# Substitutions in a helical minibinder against RNA polymerase subunit sigma-24

The starting design is a 65-residue minibinder that lays two helices against a largely helical target, a sequence from RNA polymerase subunit sigma-24 of Candidatus Falkowbacteria. All structures and binding changes described here are computed for each variant, not measured.

Target sequence: MIKQGSLQEKILISKLNFKNKDAFSAIYDLYLDKIYRFIYFKVPTVAEAEDLTSQVFLKIWQLAITGRIKVGESFQSLIYKVARNLVIDHYRSSARDKNTVSLDEAINVARNETLENKIDAKLELEQVGKKLRKLKNEYREVIIMHFVDDLTIKEIAGILEKKRGNVRVTLHRALKALKEIQ

Starting binder sequence: MTEKEKRRKRFLRMFRFFRREFNRLKEEVKNGKIDVNDPNFWEILDFLLEMQKRLYRQYKKLKKK

Predicted complex (target, then binder):
């Protein structure tokens, strides 16, 4: 795993800004499953999760070829921010078609749609996923980032552009809300 | 469905996404919407081809049988 601020991360990001496809492949291999998991719980279908995941990596390459990836900042924060923004943009497009539904409301409604190949997705993932889908987006994000993706409070704070204390309070409230869901 | 089968389908669907994006860029060139002298266009085109190759290899590597 690439750690924030590590020499390995800085070397990969430097190579990525020079359009090095091997560096991109390394980043893709390191982040694919994490980004997919992060998006999977935000959207109603596997197809949407896979398409948005692909869009994340396309966007990262687009930023690299224009020199917009800063070496001194956490790449992990950047790629999670990109993923989060693409999900928001995805729902904004849908909300525009559906008239005046709030972004948070649209995200919550879309989560409960049916599944295709889902029965298998799984006993454990489906049970947790059902509860997670009932949480508001803010709470679900911090739970997934902290407990599933093993991000520290500091890293989550950077991704969400919030103070660490705010993240701690949000995580506490998210866990309380999760316990209250049957 | 097993984790192997889910990952295999994920790679195939991602391959199809990059194939669609590649085809969309080709249509935009045909319609005069893309400056083909922009080197960023060629970097994006090369990227879309490389992602298709990589994802298809990953898909084939996780053989169904």
């Amino acid at each position: 795993m690439i750690k924030q601020g590590s020499l390995q991360e800085k070397i990969l990001i430097s190579k990525l800004n020079f359009k090095n496809k091997d560096a991109f492949s390394a980043i893709y291999d390191l982040y694919l499953d994490k980004i997919y998991r992060f998006i999977y719980f935000k959207v109603p279908t596997v197809a949407e999760a896979e398409d948005l995941t692909s869009q994340v990596f396309l966007k990262i390459w687009q930023l690299a070829i224009t020199g917009r990836i800063k070496v001194g900042e956490s790449f992990q924060s950047l790629i999670y921010k990109v993923a989060r923004n693409l999900v928001i943009d995805h729902y904004r497009s849908s909300a525009r078609d559906k008239n005046t539904v709030s972004l948070d409301e649209a995200i919550n409604v879309a989560r409960n749609e049916t599944l295709e190949n889902k029965i298998d997705a799984k006993l454990e993932l489906e049970q947790v996923g059902k509860k997670l889908r009932k949480l508001k987006n803010e709470y679900r994000e911090v739970i997934i980032m902290h407990f599933v993706d093993d991000l520290t409070i500091k890293e989550i704070a950077g991704i969400l552009e919030k103070k660490r204390g705010n993240v701690r309070v949000t995580l506490h409230r998210a866990l309380k809300a999760l316990k209250e869901i049957q | 469905m097993t984790e192997k089968e889910k990952r295999r389908k994920r790679f195939l669907r991602m391959f199809r996404f990059f194939r669609r994006e590649f085809n969309r860029l080709k249509e935009e060139v045909k319609n005069g919407k893309i400056d083909v002298n922009d080197p960023n266009f060629w970097e994006i085109l090369d990227f879309l081809l490389e992602m298709q190759k990589r994802l298809y290899r990953q898909y084939k590597k996780l053989k169904k049988k």

Binder helix 1 pairs R7, R10, R13 and R20 with the target's acidic D33, E50 and D51, while its M14, F17 and F18 gather around target S54. Helix 2 sets F47 and M51 against a hydrophobic patch formed by target F24, Y28, L58 and W61, with polar contacts on either side. Each step is compared with the parent sequence, the best design up to that point.

## Helix 1 and the target's acidic face

In terms of predicted binding, R10M is neither a gain nor a loss. Methionine gives up the salt bridge to target D33 but still packs on target Y36 and E50. The charge appears dispensable, perhaps because binder R7 also pairs with D33. The parent keeps R10.

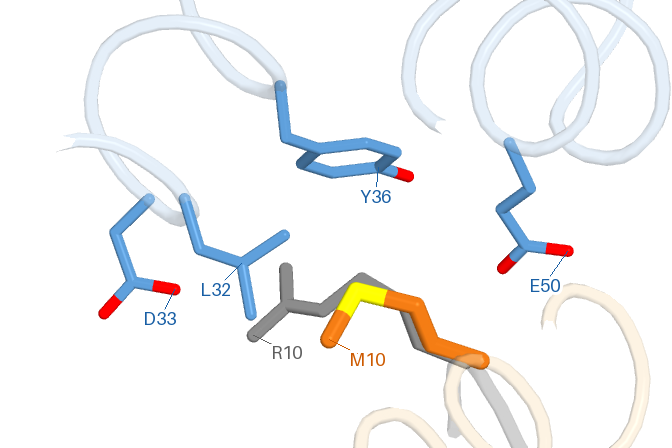
R10M near target L32, D33, Y36 and E50, with the old side chain gray, the new one orange and target residues blue. Throughout, dashed lines are the polar contacts of just the one model drawn; the text counts only contacts that most of the models share.

With F17L in place, the binder is predicted to fall far below the parent sequence. The phenylalanine lies across target D51, S54 and Q55, whereas the leucine variant has no reliable placement on the target. A smaller, branched side chain probably covers too little of this surface.

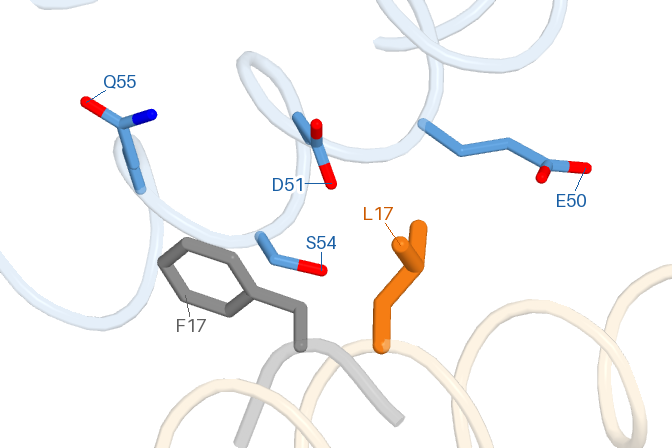
F17L beside target E50, D51, S54 and Q55.

The F11Q variant is computed to be strongly detrimental. F11 only grazes target Y28 and L32, yet with glutamine no convincing complex emerges. So light a contact does not explain the loss, though the ring may support the binder's own fold.

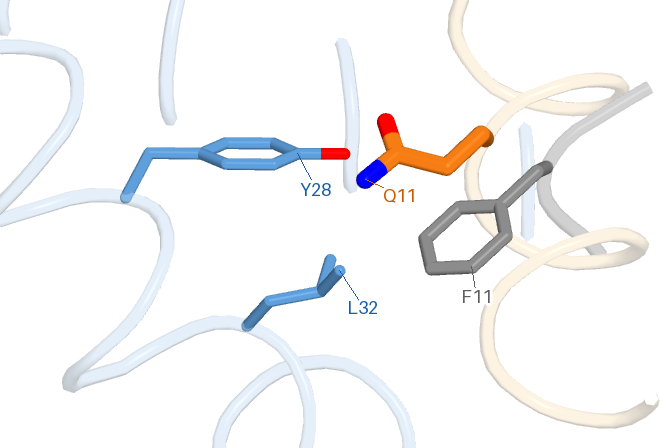
F11Q beside target Y28 and L32.

For R13V, predicted binding is much weaker than that of the parent. The arginine both rests against target E50 and forms a salt bridge with it, and the variant's pose is uncertain. Valine has neither the reach nor the charge, and it is less suited to a helix.

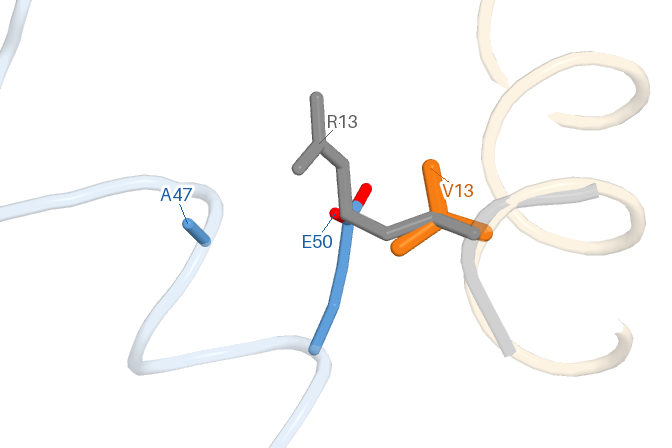
R13V beside target A47 and E50.

## Helix 2 along target K21 to D29

Following E50F in the binder, the modelled complex is more stable. Both glutamate and phenylalanine pack on target K21, so the partner is unchanged. The ring plausibly covers the lysine's hydrocarbon stem better, and may attract its charged tip. E50F enters the parent sequence.

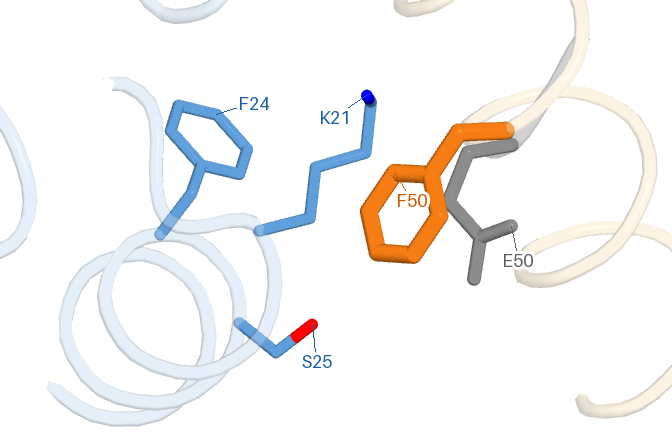
Binder E50F beside target K21, F24 and S25.

The predicted consequence of D46Q is preserved binding. Aspartate and glutamine each make only glancing contact with target K21. A salt bridge appears elsewhere, between binder K6 and target D120, without evident benefit, and D46 stays.

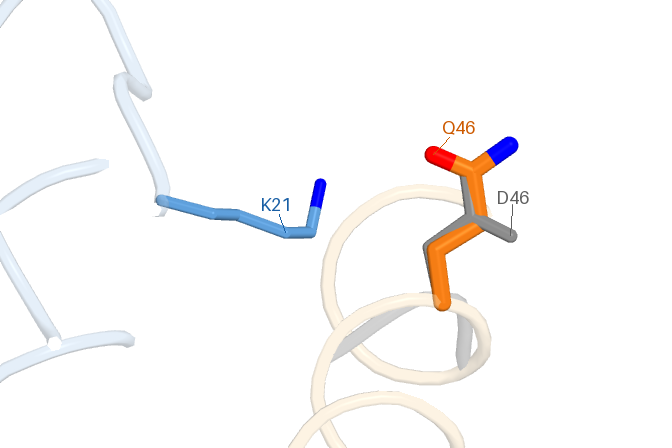
D46Q beside target K21.

R54A is a large step backward in predicted binding. The arginine hydrogen-bonds to target S25, packs on S25 and Y28, and forms a salt bridge with D29, while alanine holds no lasting contact. Binder Q58 also loses its hydrogen bond to Y28, and new packing of binder M14 on Y28 does not compensate. R54 seems to secure this end of helix 2.

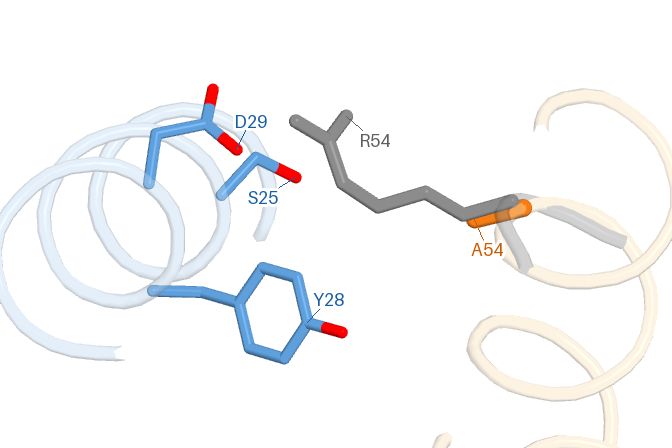
R54A beside target S25, Y28 and D29.

## The rim of the interface

With K6L, the binder is expected to match the parent. In the current parent, K6 lies against target D120 and hydrogen-bonds to its backbone. Leucine makes no persistent contact, which suggests that this interaction contributes little.

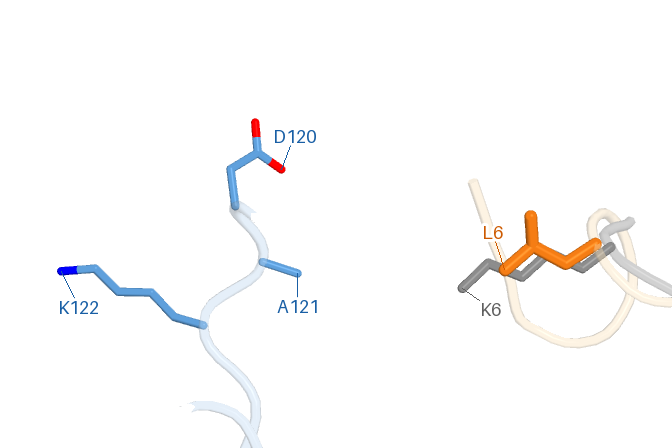
K6L near target D120, A121 and K122.

The K6V variant is likewise computed to be inconsequential. The shorter valine also gives up the hydrogen bond and packing at target D120. Neither hydrophobic replacement is carried forward.

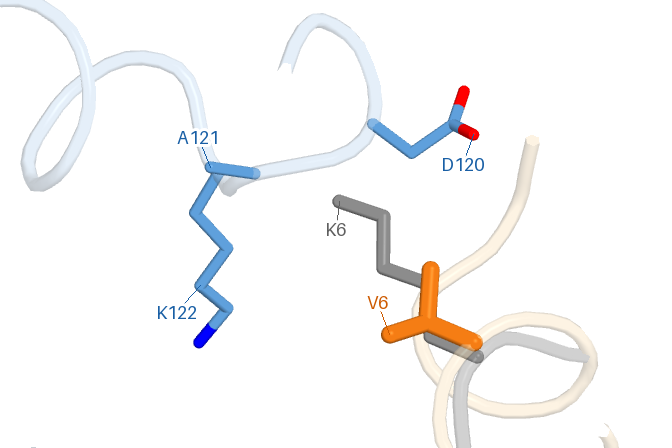
K6V near target D120, A121 and K122.

The E21F variant is predicted to bind far more weakly than the parent. The glutamate only brushes target L58, and phenylalanine packs against it. That apparently favorable contact does not account for the result, and shows that added hydrophobic packing need not improve a complex.

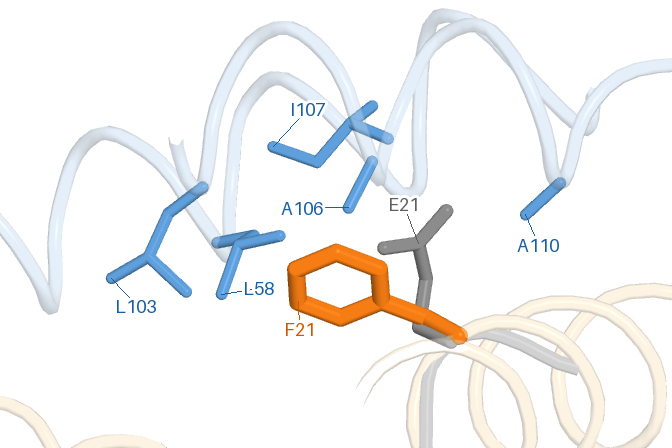
E21F with target L58, L103, A106, I107 and A110, the old binder overlaid on the new pose.

After F50A, the modelled complex is much less stable. Trimming the ring to a methyl group leaves no sustained contact with target K21 or any other target residue. Together with binder E50F, this suggests that the benefit comes from the ring itself, beyond removal of the acid.

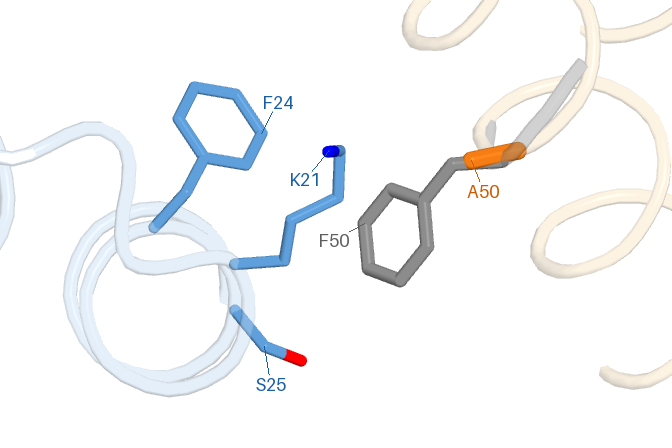
F50A beside target K21, F24 and S25.

K6R leaves predicted binding essentially as it was. Arginine retains the positive charge but only skims target D120, without the backbone hydrogen bond. Position 6 thus appears indifferent to the side chains tried, and lysine remains.

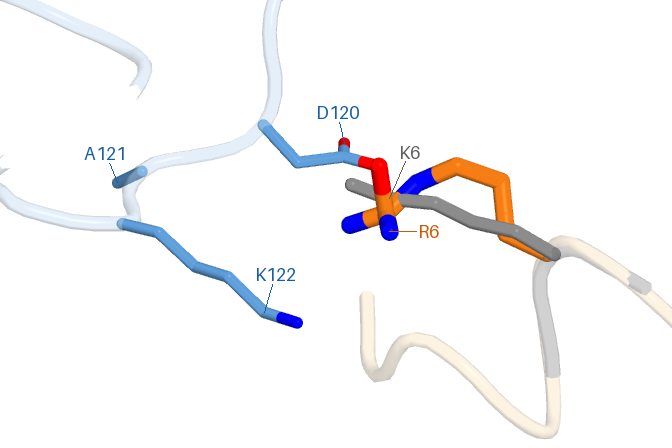
K6R near target D120, A121 and K122.

## The central packing surface and its neighbors

In predicted binding, F47M is level with the parent. Methionine packs on target F24, L58 and W61, as phenylalanine does, so a flexible nonpolar chain seems able to replace the ring. Binder M14, F50 and L55 gain packing on target T53, S25 and Y28, respectively, while binder R54 loses its packing on Y28 and Q58 its hydrogen bond. The parent retains F47.

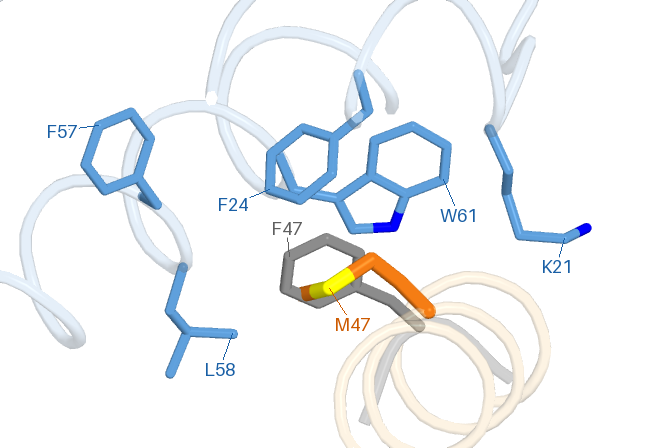
F47M among target K21, F24, F57, L58 and W61.

Carrying F47Q, the binder is predicted to perform far worse than the parent. No dependable pose replaces the packing on target F24, L58 and W61. Glutamine is close to methionine in size, so the likely difficulty is burying a polar amide in this hydrophobic patch.

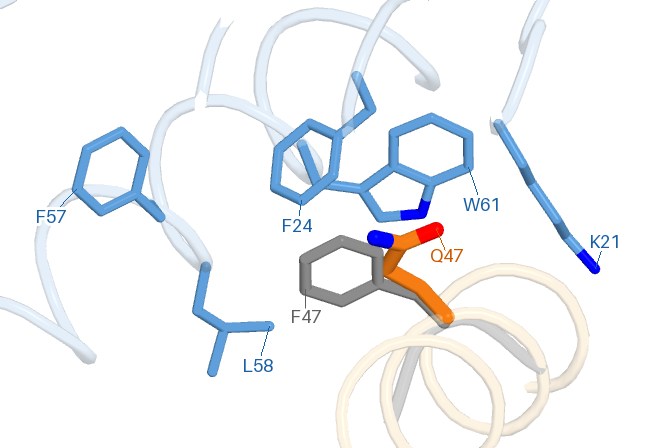
F47Q among target K21, F24, F57, L58 and W61.

The computed effect of F50Y is detrimental. Tyrosine still packs on target K21, so the contacts offer no clear cause. Its hydroxyl may be poorly accommodated, although the loss is smaller than with alanine. F50 is kept.

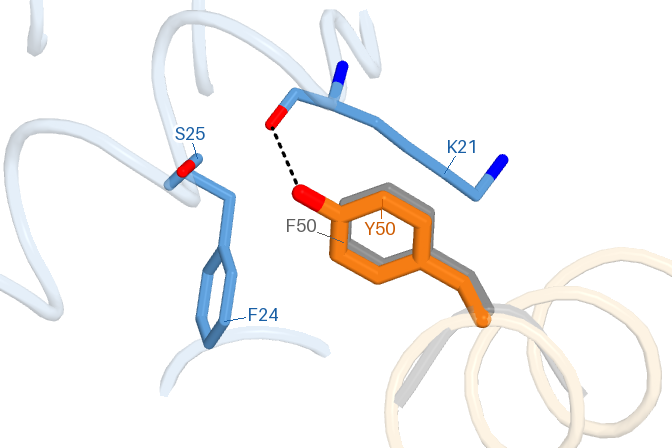
F50Y beside target K21, F24 and S25.

For E43L, predicted binding is on par with the parent's. Leucine preserves the packing on target K19 and I65 and the backbone hydrogen bond with W61, though binder I44 loses contact with target Q62. The acid seems unnecessary, but leucine offers no advantage and is not adopted.

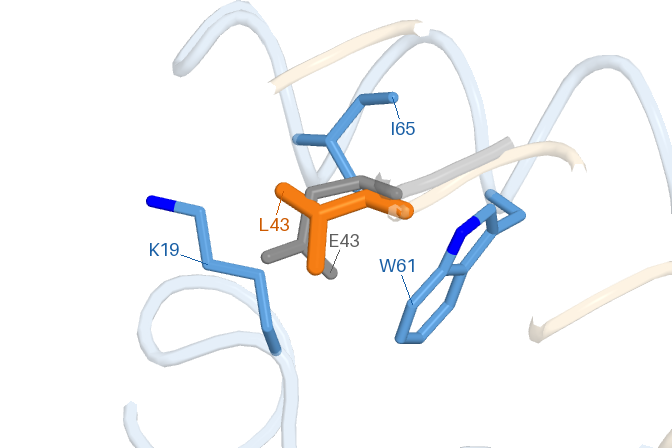
E43L beside target K19, W61 and I65.

Following M51W, the complex is predicted to be far less stable. Methionine fits against target F24 and Y28, whereas the tryptophan variant cannot be placed with confidence. The rigid indole is probably too bulky for a space that suits a slender, flexible chain.

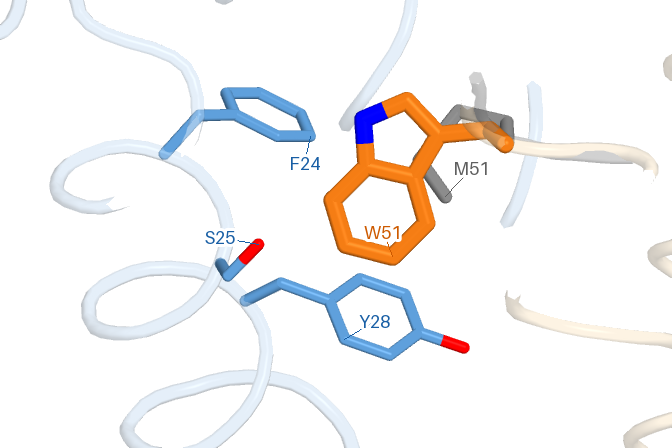
M51W beside target F24, S25 and Y28.

The predicted consequence of F17W is strengthened binding. Tryptophan covers target D51, S54, Q55 and L58, the same residues that phenylalanine touches in the current parent. Nearby, binder R13 gains a hydrogen bond to the backbone of target A47 and a salt bridge with D51, and binder M14 gains packing on target E50. Given the loss with leucine, a broader ring plausibly seats helix 1 better. F17W is carried forward.

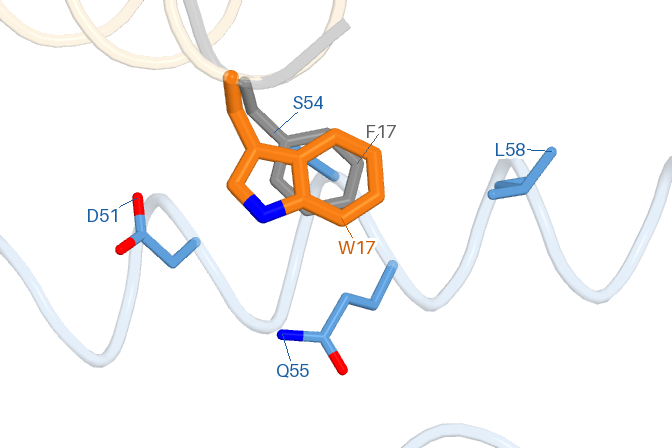
F17W beside target D51, S54, Q55 and L58.

## The interface as a whole

The best design carries F17W+E50F. It has a confidently modelled interface and is predicted to bind far better than the starting design.

Final binder sequence: MTEKEKRRKRFLRMFRWFRREFNRLKEEVKNGKIDVNDPNFWEILDFLLFMQKRLYRQYKKLKKK

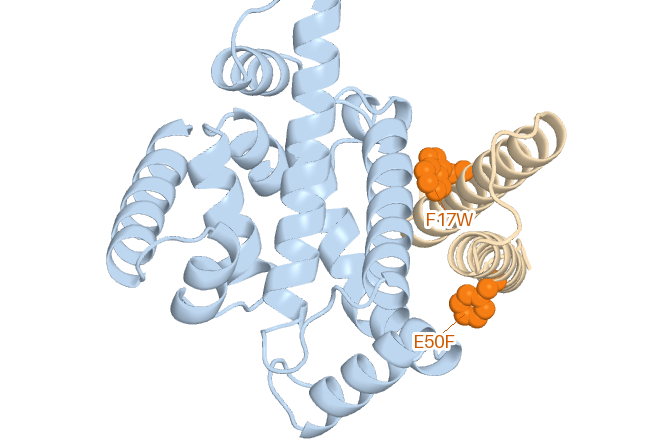
The final complex, with the target pale blue, the binder pale orange and the side chains that differ from the start as orange spheres.

The predictions favor a large aromatic at binder position 17, over target D51, S54, Q55 and L58, with tryptophan the best of those tried. At position 50, against target K21, they favor phenylalanine over glutamate, tyrosine or alanine. The patch around target F24 calls for fitted nonpolar side chains: phenylalanine or methionine at binder 47, and methionine at 51. Arginines are favored at binder 13, facing target E50 and D51, and at 54, facing target S25, Y28 and D29. Binder F11 and E21 are best retained despite their light contacts in the designs where they were tested.

Binder positions 6, 10, 43 and 46 tolerate the substitutions tried, without predicted gain. The models disfavor shortening the side chains at 13, 17, 50 or 54, placing glutamine at 11 or 47, and adding a bulky ring at 21 or 51.